Recognition of ribosomal protein bL17 by an antibody Fv

A surface of helices and loops rich in lysine and arginine poses a mixed chemical problem: its side chains end in charges but have hydrocarbon stems, and they lie among small nonpolar groups and exposed backbone. The large ribosomal subunit protein bL17 from the PVC group of bacteria presented such a surface. All structures and binding outcomes described here were predicted in silico, not measured.

Target sequence: MQHARKKFRVGRTSSHNRCMLANMLKSLIHNERIETTLPKAKELRRHADKMITLAKKNTLAARRLAVGRLMVRYNTLTSKEARQVKAGDLSAYNVDRRVIGKLFDVLATRFSSRNGGYTRILKLQNRVGDNAQKCIIEFLA

Starting Fv: VH: EVQLVESGGGLVQPGGSLRLSCAASGFTDDYQLYHWVRQAPGKGLEWVAYILANYGVTYYADSVKGRFTISADTSKNTAYLQMNSLRAEDTAVYYCARPLLGYGFGGFAYWGQGTLVTVSS VL: DIQMTQSPSSLSASVGDRVTITCRASQSDFYSVAWYQQKPGKAPKLLIYSTDTLASGVPSRFSGSRSGTDFTLTISSLQPEDFATYYCQQRTVKSSTFGQGTKVEIK

This is the structural model for those sequences.
């Protein structure tokens, strides 16, 4: 079965969805848990699992693909800031730099013995008058 | 002013035990990822083990698996290498090292001065 | 798993020479390599990570490159402080492997 490519040509809606997914993935990687709606959490789980599997490959191609999918932006460091980073003070890194580092340094290593299923979804009780099913998506321990 | 300081090296007989410590200071990351690397006299570098201390994840080189145990006390920013059933081939300078964070594949940017372990009758 | 074969084991060179050191990985899907300099009695110093990225404070005469499974460290114009032993390293998510080392000596 062919993809509906002409229906999903590069455009505002498709580009907007890609950016939104990237931002949610970065937030999930950075915080290890986020609050969202159940439909978004289910979609995000699939992509988060793929990101962990990608990071575990530990290849240059996997890194480049992860950078692209997360839409990572590298901030420029001054010479002073670069020395601070070398000394172990990462305060000069933007969130995007920290997310890529965490994905490959921490999460890939943390889940090295597991094959898939790196997240869980916890349903939250809705507040009075709130019809949206809210939940937390988080990385397993 | 990042610093790694190894201690606990010394002379021990074959079959004996020794515990090495690596005290870290000045690091602002919260993952506490430590590596041990050793170098036998006149020889090259050999990776030994690592710990991702906040998650209790450990890995060992085949040459030490079953004899060495890496651990950490995150409240003291200190990693340990417990070495049991020591052999003459374990004689080396033991370095504590930590990788350059930010890209996931940074080399070991931070090293201690090393501590000498001698296993000899 | 991955083995790194480093060559040559030693070389003699003069100040100003171009020096090339090679590491060969046993697998073609090798991610990247780090390069270290070590002087006697000292801990190794990181020179290059991610195959070709200079570490902070490392002079531009050092460069790294890759061709297939061959990784190369080049010193474009050897300086007196560059006489040392050089190691390559590959990391996986579970382990790390160093090359055997290359001693660069003054001619």
């Amino acid at each position: 079965m062919q993809h509906a490519r002409k229906k999903f040509r590069v455009g505002r809606t498709s580009s907007h969805n890609r950016c939104m997914l990237a931002n949610m993935l970065k937030s999930l990687i950075h915080n290890e848990r986020i609050e969202t709606t159940l439909p978004k959490a289910k979609e995000l789980r699939r992509h988060a699992d793929k990101m962990i599997t990608l990071a575990k490959k530990n290849t240059l191609a996997a890194r480049r693909l992860a950078v692209g999918r997360l839409m990572v932006r590298y901030n420029t460091l001054t010479s002073k800031e670069a020395r601070q980073v070398k000394a172990g003070d990462l305060s000069a890194y933007n969130v995007d730099r920290r997310v890529i580092g965490k994905l490959f340094d921490v999460l890939a290593t943390r889940f090295s013995s597991r094959n898939g299923g790196y997240t869980r979804i916890l349903k939250l009780q809705n507040r009075v008058g709130d019809n949206a099913q809210k939940c937390i998506i988080e990385f397993l321990a | 002013e990042v610093q790694l300081v190894e201690s606990g090296g010394g002379l021990v007989q074959p079959g004996g035990s020794l515990r090495l410590s690596c005290a870290a200071s000045g690091f602002t990351d919260d993952y506490q990822l430590y590596h041990w690397v050793r170098q036998a006299p006149g020889k090259g570098l050999e990776w030994v083990a690592y710990i991702l201390a906040n998650y209790g994840v450990t890995y060992y080189a085949d040459s030490v698996k079953g004899r060495f145990t890496i651990s950490a006390d995150t409240s003291k920013n200190t990693a340990y290498l417990q070495m049991n059933s020591l052999r003459a081939e374990d004689t080396a300078v033991y370095y504590c090292a930590r990788p350059l964070l930010g890209y996931g594949f940074g080399g070991f940017a931070y090293w201690g001065q090393g501590t000498l372990v001698t296993v000899s009758s | 798993d991955i083995q790194m074969t480093q060559s040559p084991s030693s070389l003699s060179a003069s100040v100003g020479d171009r020096v090339t050191i090679t590491c060969r990985a046993s697998q073609s899907d090798f991610y990247s390599v780090a390069w270290y300099q070590q002087k006697p009695g000292k801990a190794p110093k990181l020179l290059i990570y991610s195959t070709d990225t200079l570490a902070s404070g490392v002079p531009s005469r050092f460069s790294g490159s890759r061709s297939g499974t061959d990784f190369t460290l080049t010193i474009s114009s050897l300086q007196p402080e560059d006489f040392a032993t050089y190691y390559c390293q590959q990391r996986t998510v579970k382990s790390s492997t160093f090359g055997q080392g290359t001693k660069v000596e003054i001619k």

Residues were numbered sequentially along each chain. Each mutant was made from the current lead, initially the starting Fv, and compared with it.

The first mutant combined heavy-chain F105W in CDR-H3 with light-chain F30I in CDR-L1. The former phenylalanine had rested against target N58 and R63, while the latter had no steady contact. The predicted grip on the target was greatly loosened. No reliable bound structure emerged, leaving the cause unknown.

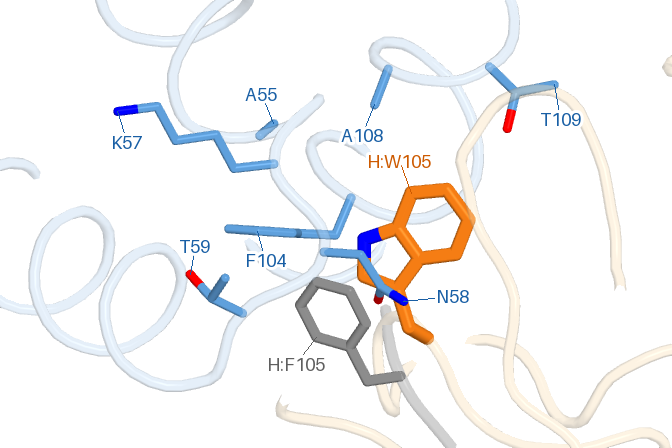
Heavy-chain F105W near target N58, T59 and F104, with the old side chain gray, the new one orange and target residues blue. In every panel, a dashed line is a polar contact in that particular model; the text counts only contacts that most of the models share.

Heavy-chain G106S changed a CDR-H3 glycine with no regular target partner, and light-chain Y31V replaced a CDR-L1 ring lying on target N58. The mutant likely ranked below the current lead as a binder. Its placement was uncertain, so neither mutation could be singled out.

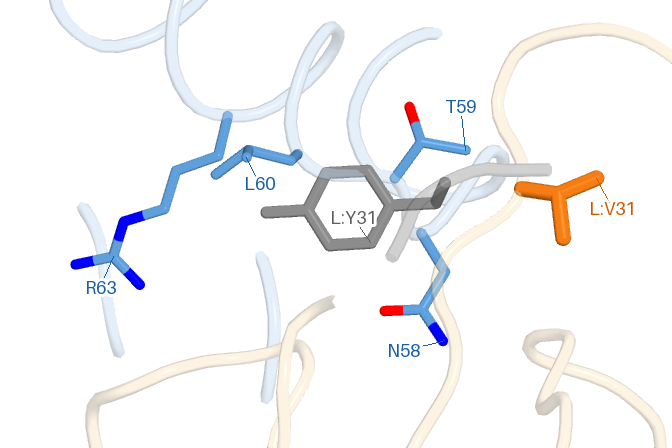
Light-chain Y31V near target N58, T59, L60 and R63.

In CDR-H2, heavy-chain L52W and Y55N altered two residues that covered target V106 and R110; the leucine also touched T109, and the tyrosine hydrogen-bonded to E32. Predicted affinity decreased sharply. No dependable pose was found, although crowding by tryptophan or loss of the tyrosine ring was a plausible cause.

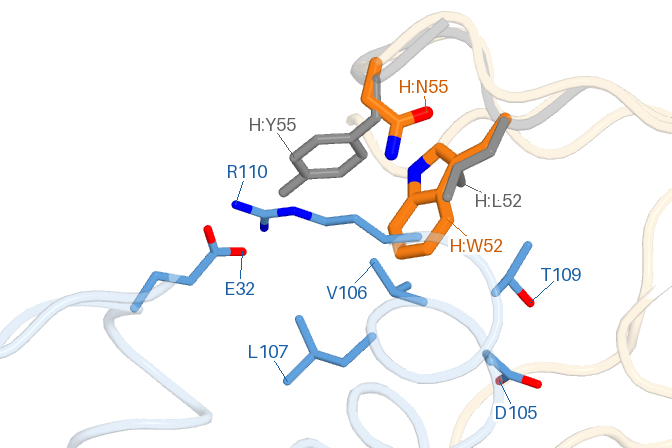
Heavy-chain L52W and Y55N near target E32, V106, T109 and R110, with the mutant laid onto the earlier design's pose.

Heavy-chain L100V shortened a CDR-H3 residue without steady target contacts, and light-chain K94P replaced a CDR-L3 lysine lying against target S112. Modelled binding was greatly diminished. The complex could not be placed with confidence; proline, which restricts the backbone, may have distorted its loop.

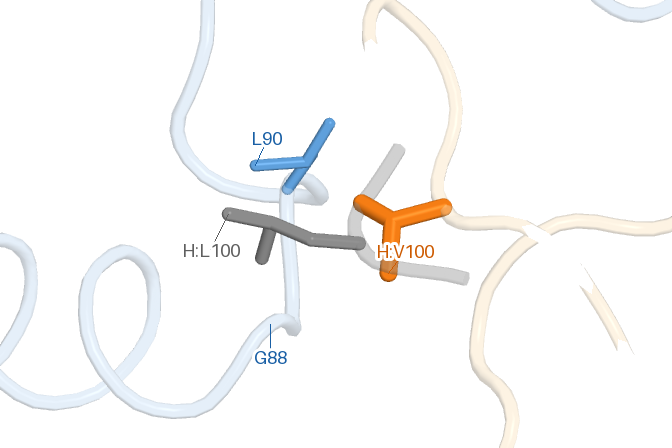
Heavy-chain L100V near target G88 and L90.

Heavy-chain D29E (CDR-H1), N54Q (CDR-H2), P99I and F105W (both CDR-H3) came together. Only the phenylalanine had made steady contacts, with target N58 and R63. This mutant was expected to bind more avidly, and it became the current lead. Heavy-chain W105 spread over target T59, L60 and R63, I99 grazed target D105, and the other two stayed uninvolved. The broader ring may have helped, but its failure in the first mutant suggested that the accompanying mutations mattered.

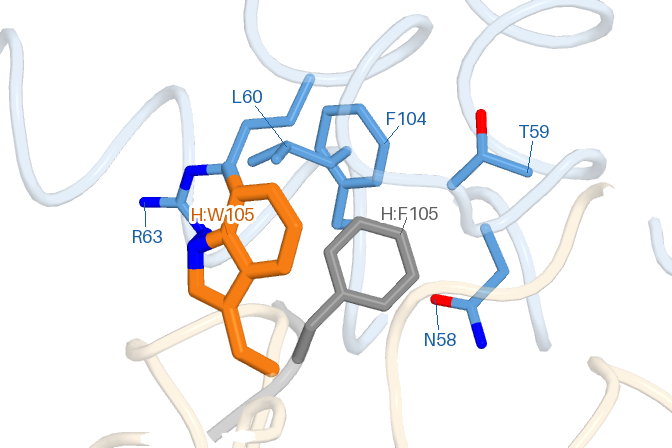
Heavy-chain F105W near target T59, L60 and R63.

Heavy-chain Y59T removed a CDR-H2 ring that touched target S112 and bonded to the S113 backbone, while light-chain Y31D replaced the ring on target N58. The modelled grip tightened, and both mutations were carried forward. The threonine made no steady contact, but the aspartate lay against target T59 and L60 and hydrogen-bonded to the backbone of L60 and A61. A carboxylate accepts bonds from exposed amides well, which perhaps outweighed the lost contacts.

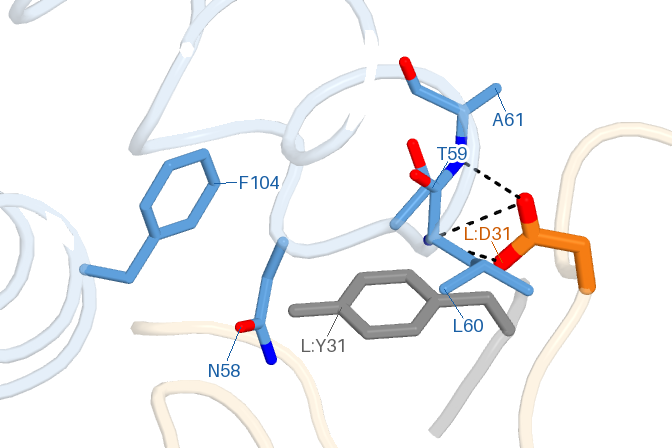
Light-chain Y31D near target T59, L60 and A61.

The next mutant carried heavy-chain Y50R and Y55V in CDR-H2, where the tyrosines met target T109 and R110 respectively. It also carried light-chain D31G, at the aspartate bonded to the target backbone, and S56E, at a CDR-L2 serine touching target K86. It likely ranked far below the current lead. The arginine added a bond to target S112 and the glutamate reached target R83, but valine lost a hydrogen bond to R110 and glycine only brushed N58 and T59. The losses apparently dominated.

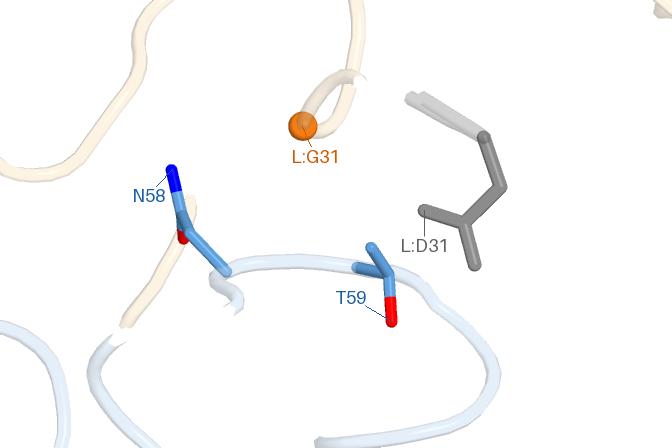
Light-chain D31G near target N58 and T59, with the old binder laid onto the new pose.

Heavy-chain Y50F and L52N changed two residues resting on target T109, the leucine also covering R110. Computed affinity decreased. Phenylalanine kept its contact, while asparagine hydrogen-bonded to T109 but left R110. A polar amide was probably a poor substitute for nonpolar packing there.

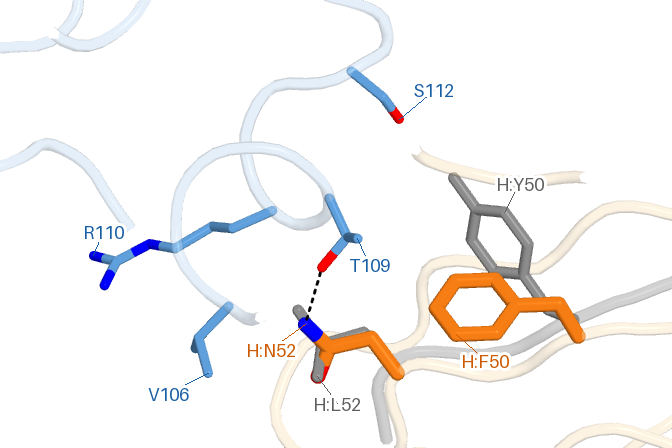
Heavy-chain L52N and Y50F near target V106, T109, R110 and S112.

Heavy-chain W105D replaced the indole on target L60 and R63, and light-chain T92L changed a CDR-L3 residue that grazed target N58. Predicted binding was much diminished. The aspartate formed a salt bridge with R63, and the leucine found no steady partner. An ion pair, costly to desolvate, evidently did not repay the lost packing.

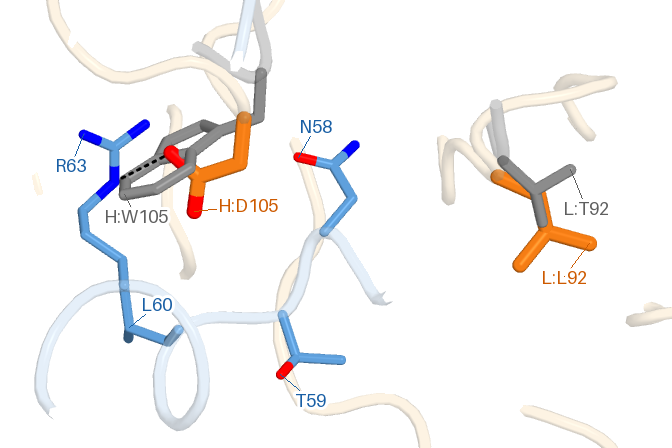
Heavy-chain W105D and light-chain T92L near target N58, L60 and R63.

Heavy-chain G104P and W105Y altered the CDR-H3 glycine whose backbone bonded to target D105 and the tryptophan on target L60 and R63. The mutant was expected to bind less avidly. Proline touched R63 but lost the backbone bond, and tyrosine shifted to N58. Proline's lack of an amide hydrogen offered one explanation, the smaller aromatic ring another.

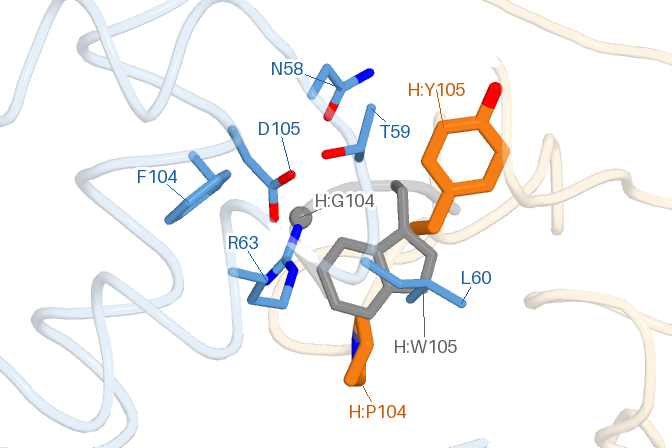
Heavy-chain W105Y and G104P near target N58, L60, R63 and D105.

Heavy-chain Y55V, at the tyrosine that covered and hydrogen-bonded to target R110, was paired with light-chain R91Q, at a CDR-L3 residue whose backbone bonded to target N58. The predicted grip loosened greatly. Glutamine preserved the backbone bond, whereas valine touched R110 without bonding to it. The loss of tyrosine's ring and hydroxyl was the more visible explanation.

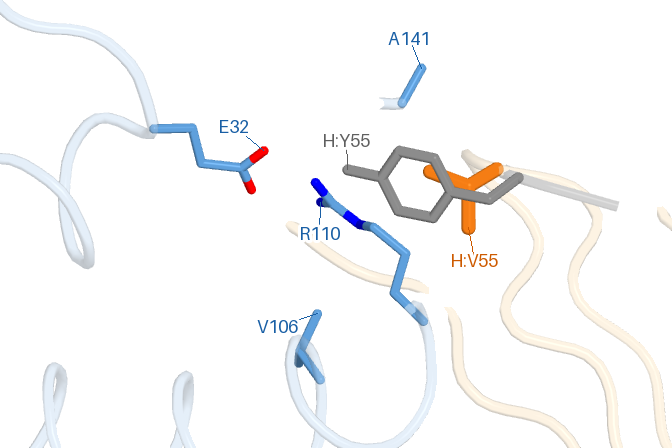
Heavy-chain Y55V near target E32, V106 and R110.

Heavy-chain L52N, at the leucine on target T109 and R110, was then joined to light-chain V93W, at a CDR-L3 valine nestled among target K56, A108 and S112. The mutant likely ranked far below the current lead. No credible pose resulted, so any crowding by the indole remained conjecture.

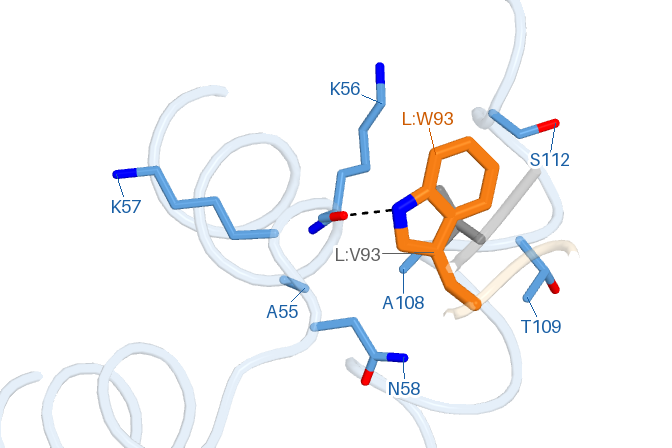
Light-chain V93W near target K56, A108 and S112.

Light-chain V93W, at that same valine, also accompanied heavy-chain Y31A (CDR-H1), Y50V and Y103N (CDR-H3). These tyrosines had engaged, in order, target E32, K102 and V106; T109; and V85 and L90. Predicted affinity fell steeply. Alanine kept only V106, valine lost contact, and asparagine merely skimmed target Y93 and R97. Tryptophan bonded to the target K56 backbone but left A108. Removing three rings probably cost too much packing.

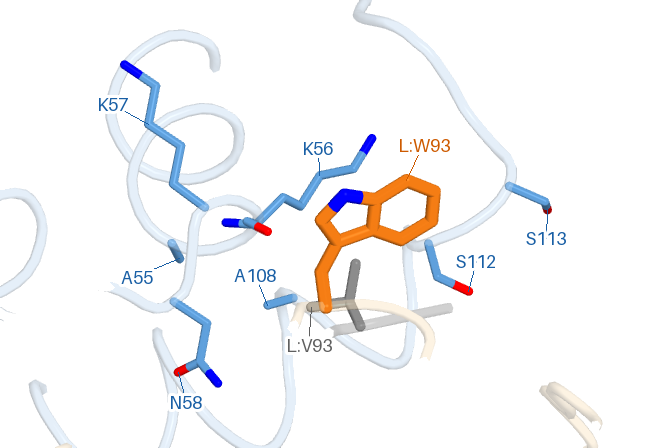
Light-chain V93W near target K56, A108 and S112.

Light-chain F30I and D31Y changed the noncontacting phenylalanine and the aspartate bonded to the backbone of target L60 and A61. Modelled binding was enhanced, and this mutant became the current lead. Isoleucine grazed target N58. The restored tyrosine covered target T59, L60 and R63, hydrogen-bonded to R63, and made a backbone bond with N58, while heavy-chain W105 gained contacts with target K57 and D105. Since replacing this tyrosine had earlier been part of an improvement, its value probably depended on its surroundings.

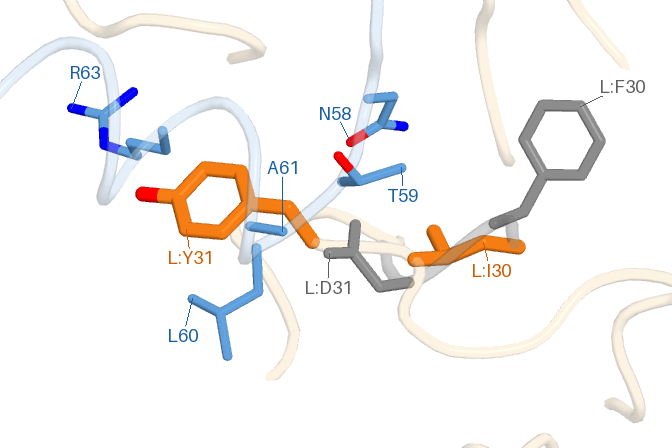
Light-chain D31Y and F30I near target N58, T59, L60 and R63.

Heavy-chain Y103R replaced a ring that lay on target V85 and L90 and bonded to the V85 and G88 backbone, and light-chain Y31E replaced the ring on target T59, L60 and R63. The mutant was expected to bind far less avidly. Arginine retained only a backbone bond to R63, and glutamate touched only T59. Flexible charged chains apparently could not reproduce the aromatic packing.

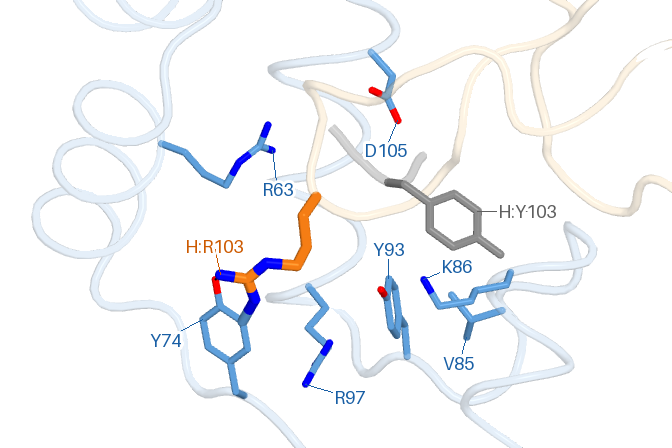
Heavy-chain Y103R near target R63, V85, R97 and D105.

Heavy-chain Y110L in CDR-H3 and light-chain Q90T in CDR-L3 altered residues in faint contact with target A87 and G88, and with N58, respectively. The computed grip was greatly loosened. Neither replacement held a contact, and heavy-chain Y50, G102 and Y103 lost hydrogen bonds. Such light direct contacts hardly explained the effect; the original residues may have supported their loops.

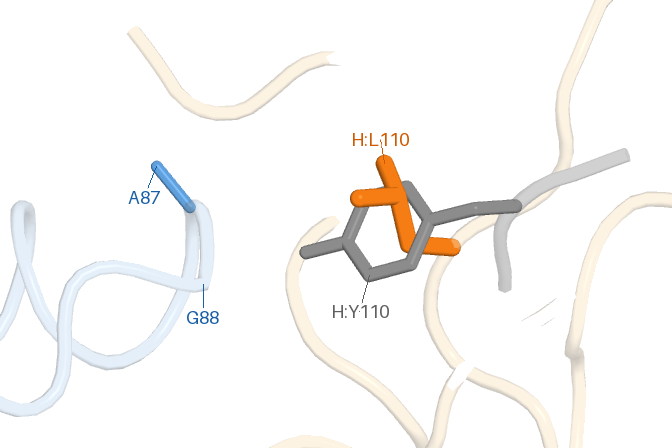
Heavy-chain Y110L near target A87 and G88.

Heavy-chain Y50V removed the ring that touched target T109 and bonded to S112, while light-chain R91N changed the residue whose backbone held target N58. The mutant likely ranked far below the current lead. Asparagine kept its bond, but valine seemed too short to reach the target, and light-chain Y31 lost its bonds to target N58 and R63.

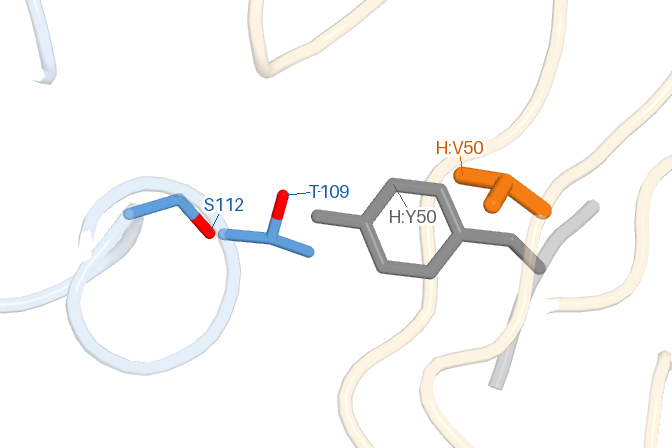
Heavy-chain Y50V near target T109 and S112.

The best design therefore carried heavy-chain D29E, N54Q, Y59T, P99I and F105W and light-chain F30I, with light-chain Y31 restored. It was predicted to bind far better than the starting Fv, through a confidently modelled interface.

Best Fv: VH: EVQLVESGGGLVQPGGSLRLSCAASGFTEDYQLYHWVRQAPGKGLEWVAYILAQYGVTTYADSVKGRFTISADTSKNTAYLQMNSLRAEDTAVYYCARILLGYGWGGFAYWGQGTLVTVSS VL: DIQMTQSPSSLSASVGDRVTITCRASQSDIYSVAWYQQKPGKAPKLLIYSTDTLASGVPSRFSGSRSGTDFTLTISSLQPEDFATYYCQQRTVKSSTFGQGTKVEIK

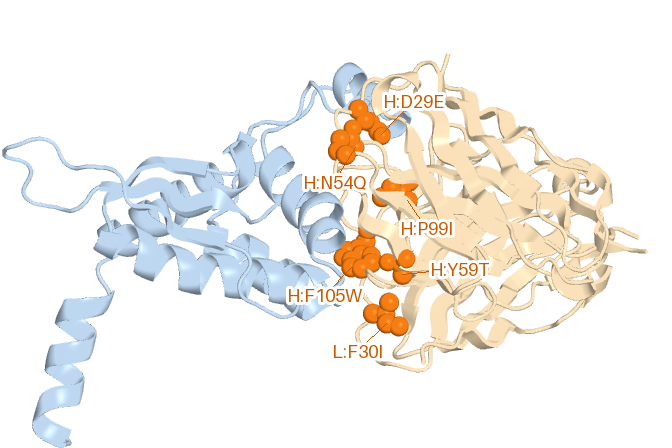
The final complex, with the target pale blue, the binder pale orange and side chains differing from the start as orange spheres.

Because no mutation was tested alone, the preferences of this site remained inferences. The predictions favored broad aromatic groups around target K57 to R63, supplied by heavy-chain W105 and light-chain Y31, although aspartate also served at the latter position. They favored heavy-chain Y103 against target V85 and L90, and heavy-chain G102 and G104 offering backbone bonds to target D105. Along target V106 to S112, they favored heavy-chain Y31, Y50 and Y55 for combined packing and hydrogen bonding, nonpolar heavy-chain L52, and compact light-chain V93. They disfavored shrinking these rings, introducing proline into the contacting loops, disturbing lightly contacting residues such as heavy-chain Y110, and trading the central tryptophan's packing for a salt bridge.